Our target is a PAS domain-containing protein from an unclassified Rhizobium, and the sequence here may be only one domain of it.

Target sequence: MRHNATRLLLDYFNRIRGKEDAPLRRDVNPSEIPRLLPDIFMLEAVDNRWFRFRLAGTRLCAALGQEARGEEFGMVWTLDDRRRMTLAAQSVLANRLPLIVEARDAHSGEAVELSLLPLRSSEAECDRLIGVFSRTDPDRPLRLGMELAVERMRFVTADQPRPPEPEIRPAPETVIRARGLALRVLDGGKAG

The binder is a minibinder of 64 residues, and we begin with this design.

Starting sequence: MKEFTLEEIVEELKEEIEDPAAEDILTMFLQFVKDNFGEDSEKTIEYFNQLLAFLSENYGFDLD

Modelled complex:
Amino acid sequence: MRHNATRLLLDYFNRIRGKEDAPLRRDVNPSEIPRLLPDIFMLEAVDNRWFRFRLAGTRLCAALGQEARGEEFGMVWTLDDRRRMTLAAQSVLANRLPLIVEARDAHSGEAVELSLLPLRSSEAECDRLIGVFSRTDPDRPLRLGMELAVERMRFVTADQPRPPEPEIRPAPETVIRARGLALRVLDGGKAG
Amino acid sequence: MKEFTLEEIVEELKEEIEDPAAEDILTMFLQFVKDNFGEDSEKTIEYFNQLLAFLSENYGFDLD
């Protein structure tokens, strides 16, 4: 169920974005994802520095032990992971790459999963996130609202994966030029 | 002039930035491009340049 909700949202996301790296917020239609709504959330970037909940499903709010709308996204995380998660969310918007987060409730040890998917507010501006939150046991009562600690994070592609035979090539080097780091990278002969 | 692999550039960036949060992002990025594009693709270069710009903005190092 947890992984199923993430897959469903990612499939929907890929369908509505078409050829763009991220869909427009206005193209998200709740009637197309009714089963996800209790667990869905949406974040808004504020001053390109932190994130605020614009929407939060009822099951998510119950898990957090409070209404999340208007609250800072960082507040759901342990103090140790707050800045890490803020930076990770910023990177999702900057690179337009979906992120999957495996976390645990610091109080109960219950595993949870979140997704962060980029949304555009306009043609040029990508400053929203949509995600779904999944508890391992969503029916288990909580004595305390959850406080999340990160276990693992990974970027996932919004695009179609490589062809089915991915082991055809060794990993060739990439040519990168980076001044200010006192190094240069030239690998054009190995690109192919 | 010296040629570097993407892994070597990422390690240099980690040393320059010295922030575990950014190091995690760089590590995830390496795994992502290895899993999906390989290090030789235009997509890898595009994503890496976007990531560099993001990190430069947040940590104040020069990309030129």

Every effect on binding described here comes from a structure prediction model, not from a laboratory experiment; the structures are computed too.

How does the starting design sit? Its second helix supplies much of the greasy contact. The binder's Ile25 packs on the target's Leu87, Ala88, Ser91 and Phe155; Met28 reaches Leu99, Met153 and Phe155; Phe32 covers Leu97, Phe155, Val156 and Thr157. From the third helix, Phe54 packs on Leu87, Gln90, Ser91 and Ala94. On the first helix, Ile9 meets Ile176 and Leu13 meets Leu181. Charge matters at the edge, where the binder's Asp19 and Asp24 form salt bridges with the target's Arg83 and Arg84. Each trial below alters the running best, which for now is this design.

## Trial 1: position 6

Problem: Put phenylalanine in place of Leu6, on the binder's first helix. Leu6 only grazes the target's Ile176. Should we prioritize this change when choosing which binders to make?

Solution: No, deprioritize it; predicted binding falls plainly, and the running best stays. Phe6 does pack on Ile176, so the listed contacts don't explain the loss. Perhaps the larger ring fits poorly here.

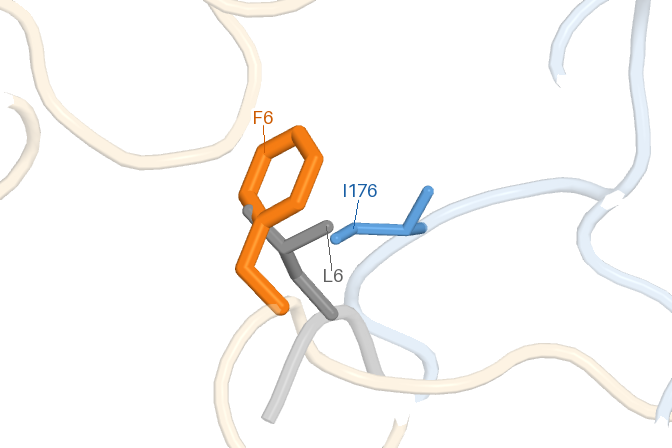
Phenylalanine in place of Leu6, beside the target's Ile176, with the old side chain gray, the new one orange and the target's residues blue. In every panel, a dashed line is a polar contact in that particular model; the description keeps to bonds found in a majority of the models.

## Trial 2: positions 3 and 29

Problem: Make two changes at once: histidine in place of Glu3, on the first strand, and valine in place of Phe29, on the second helix. Glu3 has no steady contact with the target, and Phe29 touches Phe155 only lightly. Is binding to the target preserved?

Solution: No, it's greatly reduced in the prediction, and the running best stays. His3 brushes Ile176 and Val29 packs on the target's Phe155, but the whole pose shifts. The binder's Ile25 loses Ser91 and Phe155, and Met28 loses Leu99. Those lost contacts may account for the drop, though the pair can't tell us which change is responsible.

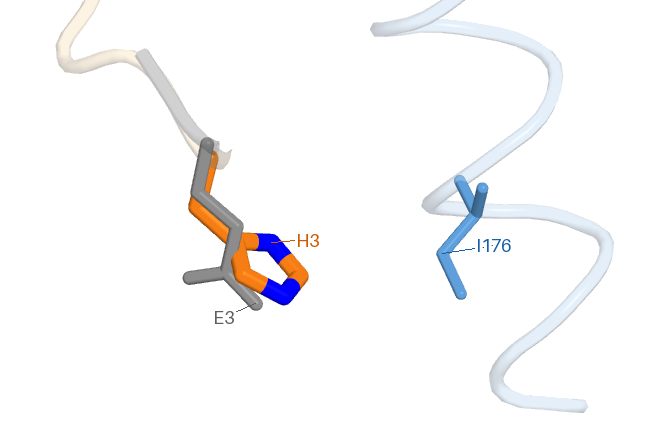
Histidine in place of Glu3 near the target's Ile176, with the old binder laid onto the new pose.

## Trial 3: positions 25 and 29

Problem: Now try proline in place of Ile25 and alanine in place of Phe29, both on the second helix. Ile25 packs on the target's Leu87, Ala88, Ser91 and Phe155; Phe29 again makes only light contact with Phe155. Does this pair give better affinity for the target than the running best has?

Solution: No, much poorer affinity is predicted, and the running best stays. The model no longer places the binder with confidence, so there are no new contacts to read. Proline tends to disrupt a helix, a likely contributor, but Phe29 changes too and the blame can't be divided.

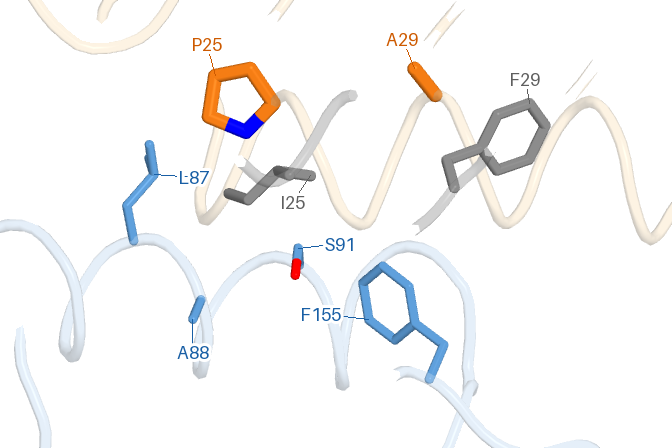
Proline in place of Ile25 and alanine in place of Phe29, laid onto the earlier design's pose near the target's Leu87, Ala88, Ser91 and Phe155.

## Trial 4: positions 32 and 47

Problem: Put asparagine in place of Phe32, on the second helix, and leucine in place of Tyr47, on the third. Phe32 packs on the target's Leu97, Phe155, Val156 and Thr157, and Tyr47 packs on Leu97 as well. What's the binding outcome?

Solution: A large reduction, by prediction; the running best stays. Again the model can't settle on a binding pose. A small polar side chain is probably a poor substitute for an aromatic ring on this largely apolar patch, but the paired change at 47 keeps that an inference.

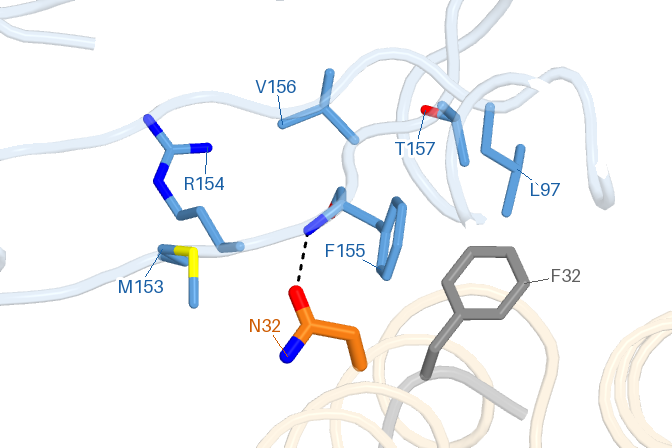
Asparagine in place of Phe32, near the target's Leu97, Met153, Arg154, Phe155, Val156 and Thr157.

## Trial 5: positions 3 and 19

Problem: Take isoleucine in place of Glu3, on the first strand, with proline in place of Asp19, in the loop before the second helix. Glu3 has no steady partner, while Asp19 forms a salt bridge with the target's Arg83. Choose one label: beneficial, detrimental or neutral.

Solution: Detrimental, and strongly so in the prediction; the running best stays. No trustworthy pose emerges. Proline carries no charge to offer Arg83, which may be part of the problem, but the trial doesn't separate the two changes.

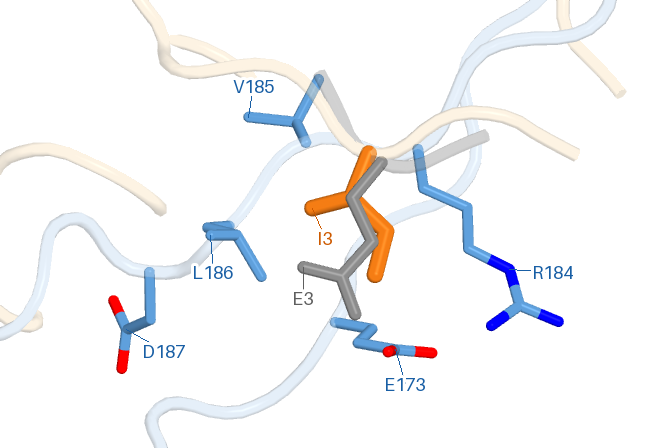
Isoleucine in place of Glu3, near the target's Glu173, Arg184, Val185, Leu186 and Asp187.

## Trial 6: positions 12 and 51

Problem: Put leucine in place of Glu12, on the first helix, and alanine in place of Leu51, on the third. Glu12 lightly touches the target's Leu181, and Leu51 lightly touches Asn95. Is this pair likely to be harmful to binding?

Solution: Yes, likely very harmful, the model says, and the running best stays. Yet Leu12 packs on Leu183, and residue 51 gains a hydrogen bond from its backbone to Asn95. Meanwhile the pose shifts: Ile25 loses Ser91 and Met28 loses Leu99. Local gains evidently don't guarantee a better whole, and the contacts leave the size of the drop unexplained.

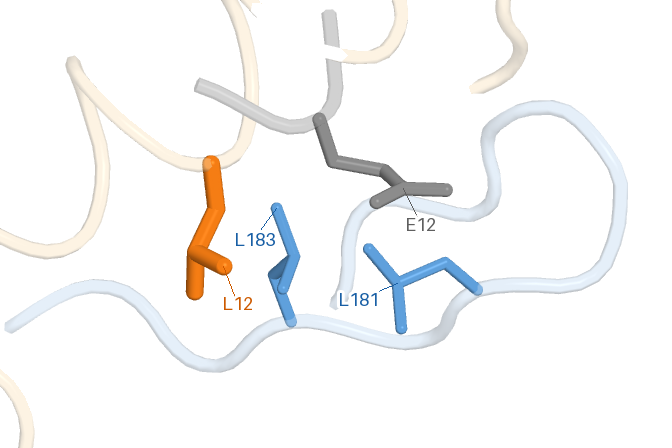
Leucine in place of Glu12, near the target's Leu181 and Leu183.

## Trial 7: position 50

Problem: Glycine goes in place of Gln50, on the third helix. Gln50 has only faint contact with the target's Ala94 and Asn95. Should we prioritize this change?

Solution: No particular reason; predicted binding is about unchanged, so the running best stays. Gly50 still grazes Asn95, and Met1, Phe4 and Phe61 pick up contacts with the target's Arg177, Ala178 and Leu181. The old side chain was doing little, so its removal probably costs little.

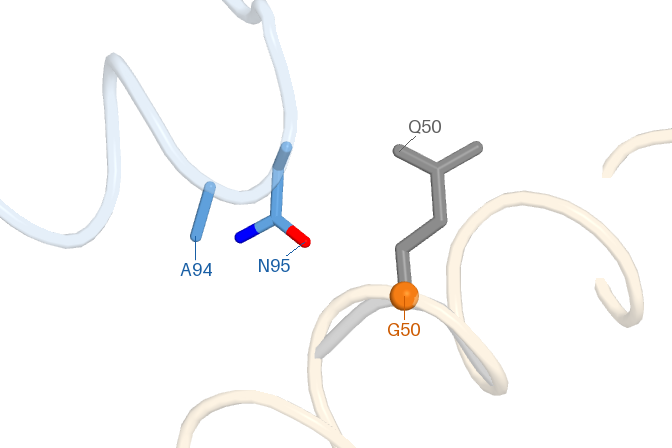
Glycine in place of Gln50, near the target's Ala94 and Asn95.

## Trial 8: positions 39 and 46

Problem: Put glutamine in place of Glu39, in the loop before the third helix, and lysine in place of Glu46, on that helix. Glu39 barely meets the target's Thr174; Glu46 has no steady contact. Is binding to the target preserved?

Solution: Preserved and plainly improved, by prediction. This double variant becomes the running best. Gln39 packs on Ala171 and Pro172, and Lys46 forms a salt bridge with the target's Asp21. The pose also shifts, bringing Met1, Lys2 and Glu3 against Ala178 and Arg177. Swapping a negative charge for a positive one opposite Asp21 likely helps, but the two changes aren't tested apart.

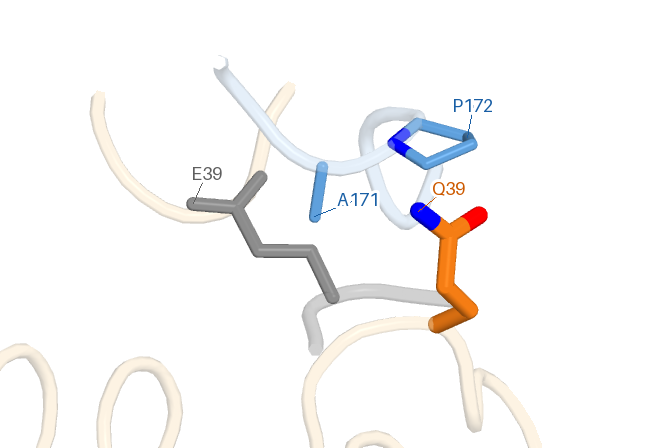
Glutamine in place of Glu39, near the target's Ala171 and Pro172, with the old binder laid onto the new pose.

## Trial 9: position 4

Problem: Put tryptophan in place of Phe4, on the first strand. In the running best, Phe4 shares a backbone-to-backbone hydrogen bond with the target's Ile176 and packs on Ala178. Does the change give better affinity than the running best has?

Solution: No, about equal affinity is predicted, and the running best stays. Trp4 keeps the backbone bond but not the packing on Ala178. The surviving bond, which doesn't rely on the side chain, may be why so little changes.

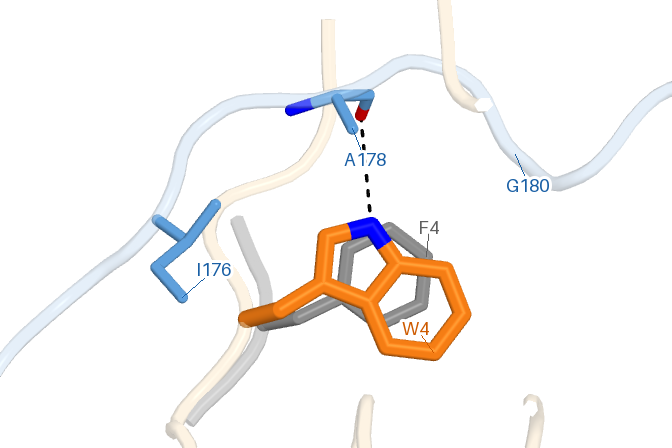
Tryptophan in place of Phe4, near the target's Ile176, Ala178 and Gly180.

## Trial 10: position 13

Problem: Put glutamine in place of Leu13, on the first helix, where Leu13 packs on the target's Leu181. What's the binding outcome?

Solution: A large reduction, by prediction; the running best stays. Gln13 finds no steady contact, and the pose shifts. Leu6 and Ile9 gain Ile176, but Met1 loses Ala178, Glu16 loses Leu181 and Ile25 loses Ser91. This is a single change, so the fall belongs to it: a polar side chain is likely a poor match for greasy Leu181.

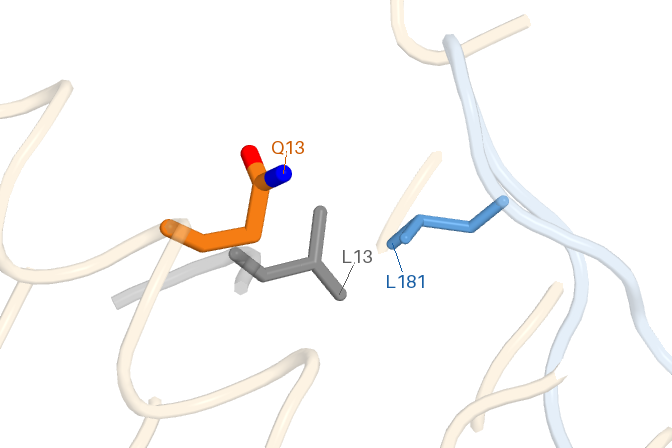
Glutamine in place of Leu13, near the target's Leu181.

## Trial 11: positions 6 and 21

Problem: Put lysine in place of Leu6, on the first helix, and methionine in place of Ala21, on the second. Leu6 now has a backbone-to-backbone hydrogen bond with the target's Thr174, and Ala21 packs on Arg84. Beneficial, detrimental or neutral?

Solution: Detrimental, by a large predicted margin; the running best stays. The model gives no dependable pose. Methionine is bulkier than alanine and may crowd the spot near Arg84, but Lys6 could equally be at fault.

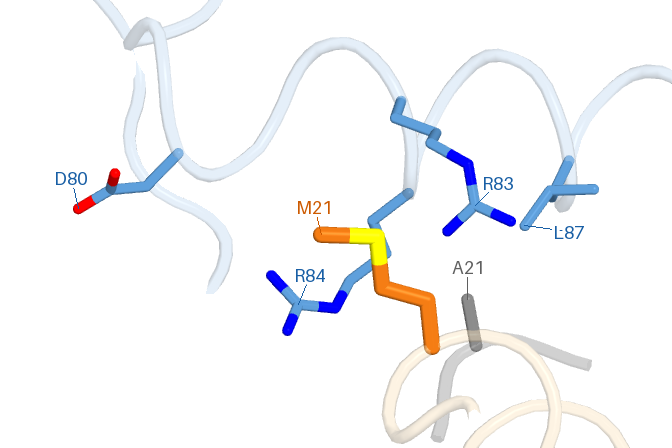
Methionine in place of Ala21, near the target's Asp80, Arg83, Arg84 and Leu87.

## Trial 12: position 24

Problem: Put glutamate in place of Asp24, on the second helix, where Asp24 forms a salt bridge with the target's Arg84. Is the change likely to be harmful to binding?

Solution: No, likely beneficial: the prediction is plainly better, and this variant becomes the running best. Glu24 keeps the salt bridge and also packs on Met153, while Phe29 gains Leu97. The same charge on a slightly longer side chain probably allows both contacts.

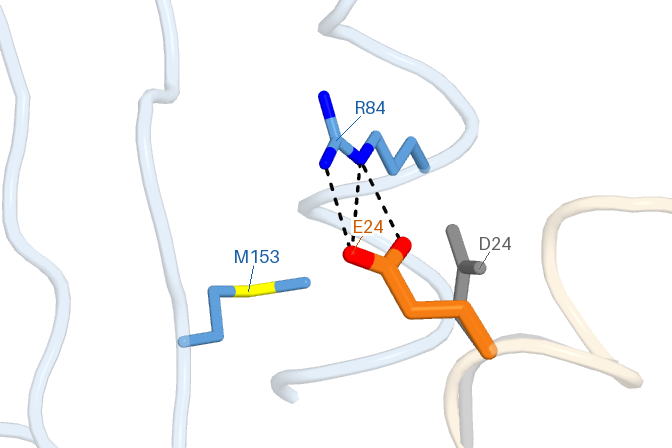
Glutamate in place of Asp24, near the target's Arg84 and Met153.

## Trial 13: positions 47 and 59

Problem: Put serine in place of Tyr47 and phenylalanine in place of Tyr59, both on the third helix. Tyr47 hydrogen-bonds to the target's Asp21 and packs on Leu97; Tyr59 packs on Lys190. Should we prioritize this pair?

Solution: No particular reason; predicted binding is about the same, and the running best stays. Ser47 hydrogen-bonds to the backbone of Asn95, and Phe59 packs on Leu87. The pose shifts, and Leu13 and Glu16 lose Leu181. New contacts may offset lost ones, but the pair hides each change's share.

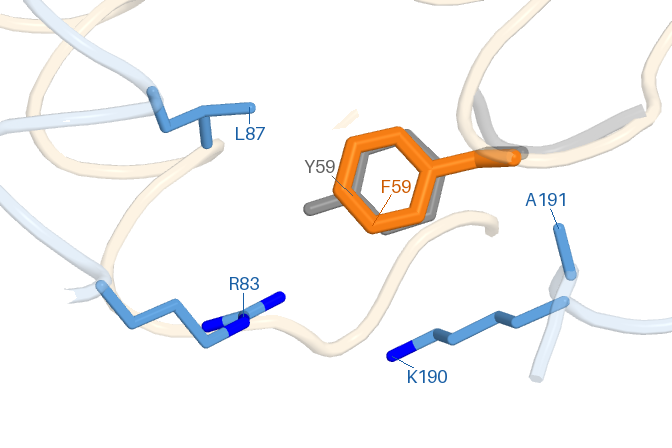
Phenylalanine in place of Tyr59, near the target's Arg83, Leu87, Lys190 and Ala191, with the old binder laid onto the new pose.

## Trial 14: position 18

Problem: Put lysine in place of Glu18, in the loop after the first helix. Glu18 has no steady contact with the target. Is binding preserved?

Solution: Yes, essentially preserved in the prediction, and the running best stays. Lys18 has no steady contact either. Asp64 does lose its packing on the target's Arg179, with little apparent cost. Even a reversed charge seems to matter little where nothing is in reach.

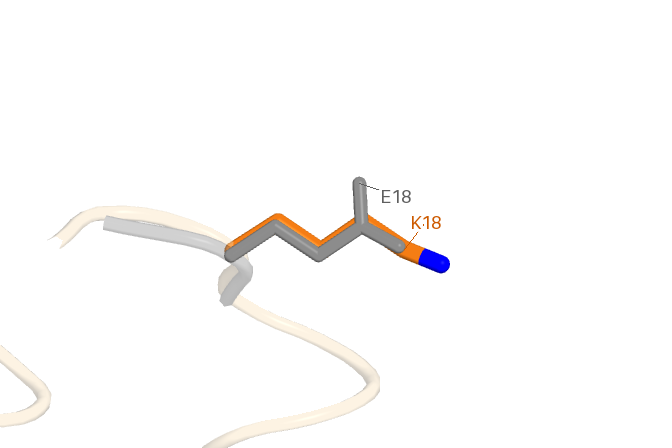
Lysine in place of Glu18, with no target residue close enough to be drawn.

## Trial 15: positions 6 and 29

Problem: Put tyrosine in place of Leu6, on the first helix, and threonine in place of Phe29, on the second. Leu6 has its backbone bond with the target's Thr174, and Phe29 packs on Leu97. Does the pair give better affinity than the running best has?

Solution: No, much poorer affinity is predicted, and the running best stays. Tyr6 only skims Ala171 and Thr174, and Thr29 only skims Asn95 and Phe155. The pose shifts, and Met1 lets go of Arg177, Ala178 and Arg179. Smaller, more polar threonine likely covers Leu97 less well, though the two changes remain entangled.

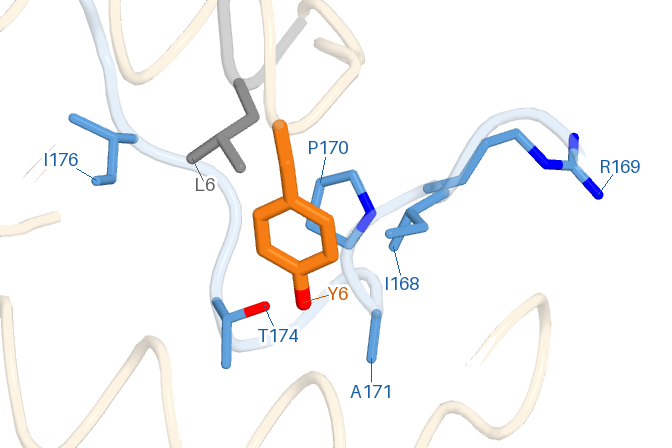
Tyrosine in place of Leu6, near the target's Ile168, Arg169, Pro170, Ala171, Thr174 and Ile176.

## Trial 16: position 19

Problem: Put glutamine in place of Asp19, in the loop before the second helix, where Asp19 holds its salt bridge with the target's Arg83. What's the binding outcome?

Solution: A plain reduction, by prediction; the running best stays. Gln19 has no steady contact, and Phe29 loses Leu97. Glutamine is neutral, so it can't replace the salt bridge, which likely explains at least part of the fall.

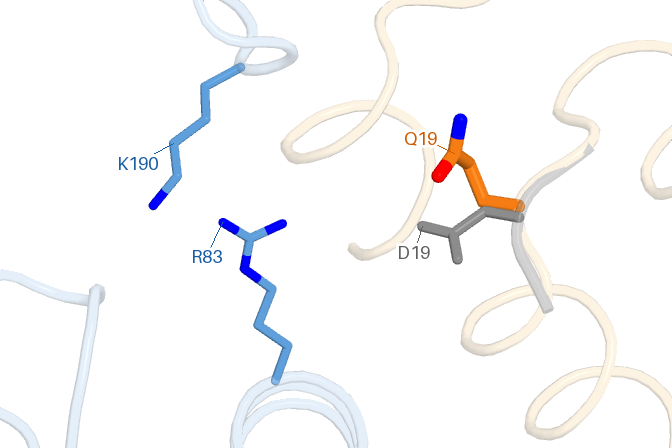
Glutamine in place of Asp19, near the target's Arg83 and Lys190.

## What this target wants

The overall best is the variant from trial 12, which carries Gln39, Lys46 and Glu24. It is predicted to bind far better than the starting design.

Final sequence: MKEFTLEEIVEELKEEIEDPAAEEILTMFLQFVKDNFGQDSEKTIKYFNQLLAFLSENYGFDLD

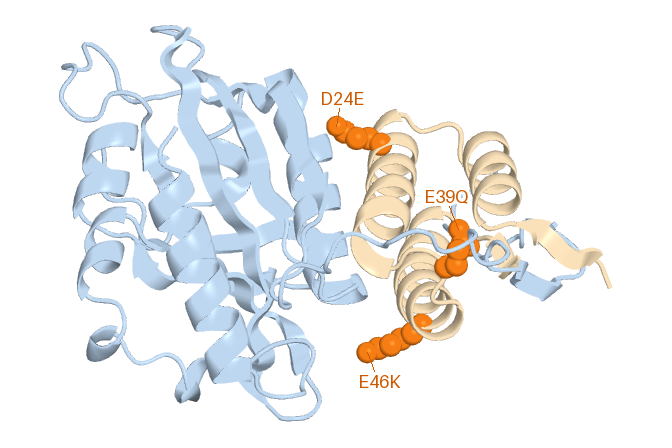
The whole final complex, with the target pale blue, the binder pale orange and the side chains that differ from the start shown as orange spheres.

So what do the predictions favor? First, apolar side chains facing the target's greasy surface. Leu13 against Leu181 is the clearest case, since glutamine alone costs a great deal there. Ile25, Met28, Phe32 and Phe54 cover Leu87, Leu99, Met153, Phe155 and their neighbors; changes at 25 and 32 fare badly, though always with a partner. Every replacement of Phe29 also comes in a losing pair, so keeping it is prudent rather than proven.

Second, charges that match. Acids at 19 and 24 suit Arg83 and Arg84, with glutamate preferred over aspartate at 24. A lysine at 46 suits Asp21, although its benefit is tested only together with Gln39.

Third, a well-kept edge. The binder's Lys2 and Phe4 pair backbone to backbone with the target's Ala178 and Ile176, and Asp62 does the same with Ala182. Position 4 tolerates tryptophan. Leucine looks best left at 6: phenylalanine alone is worse, and lysine and tyrosine each appear in losing pairs.

Finally, avoid proline at 19 or 25, and avoid trusting one new contact when the whole pose moves. Positions 18 and 50 look forgiving, so they are poor places to seek large gains.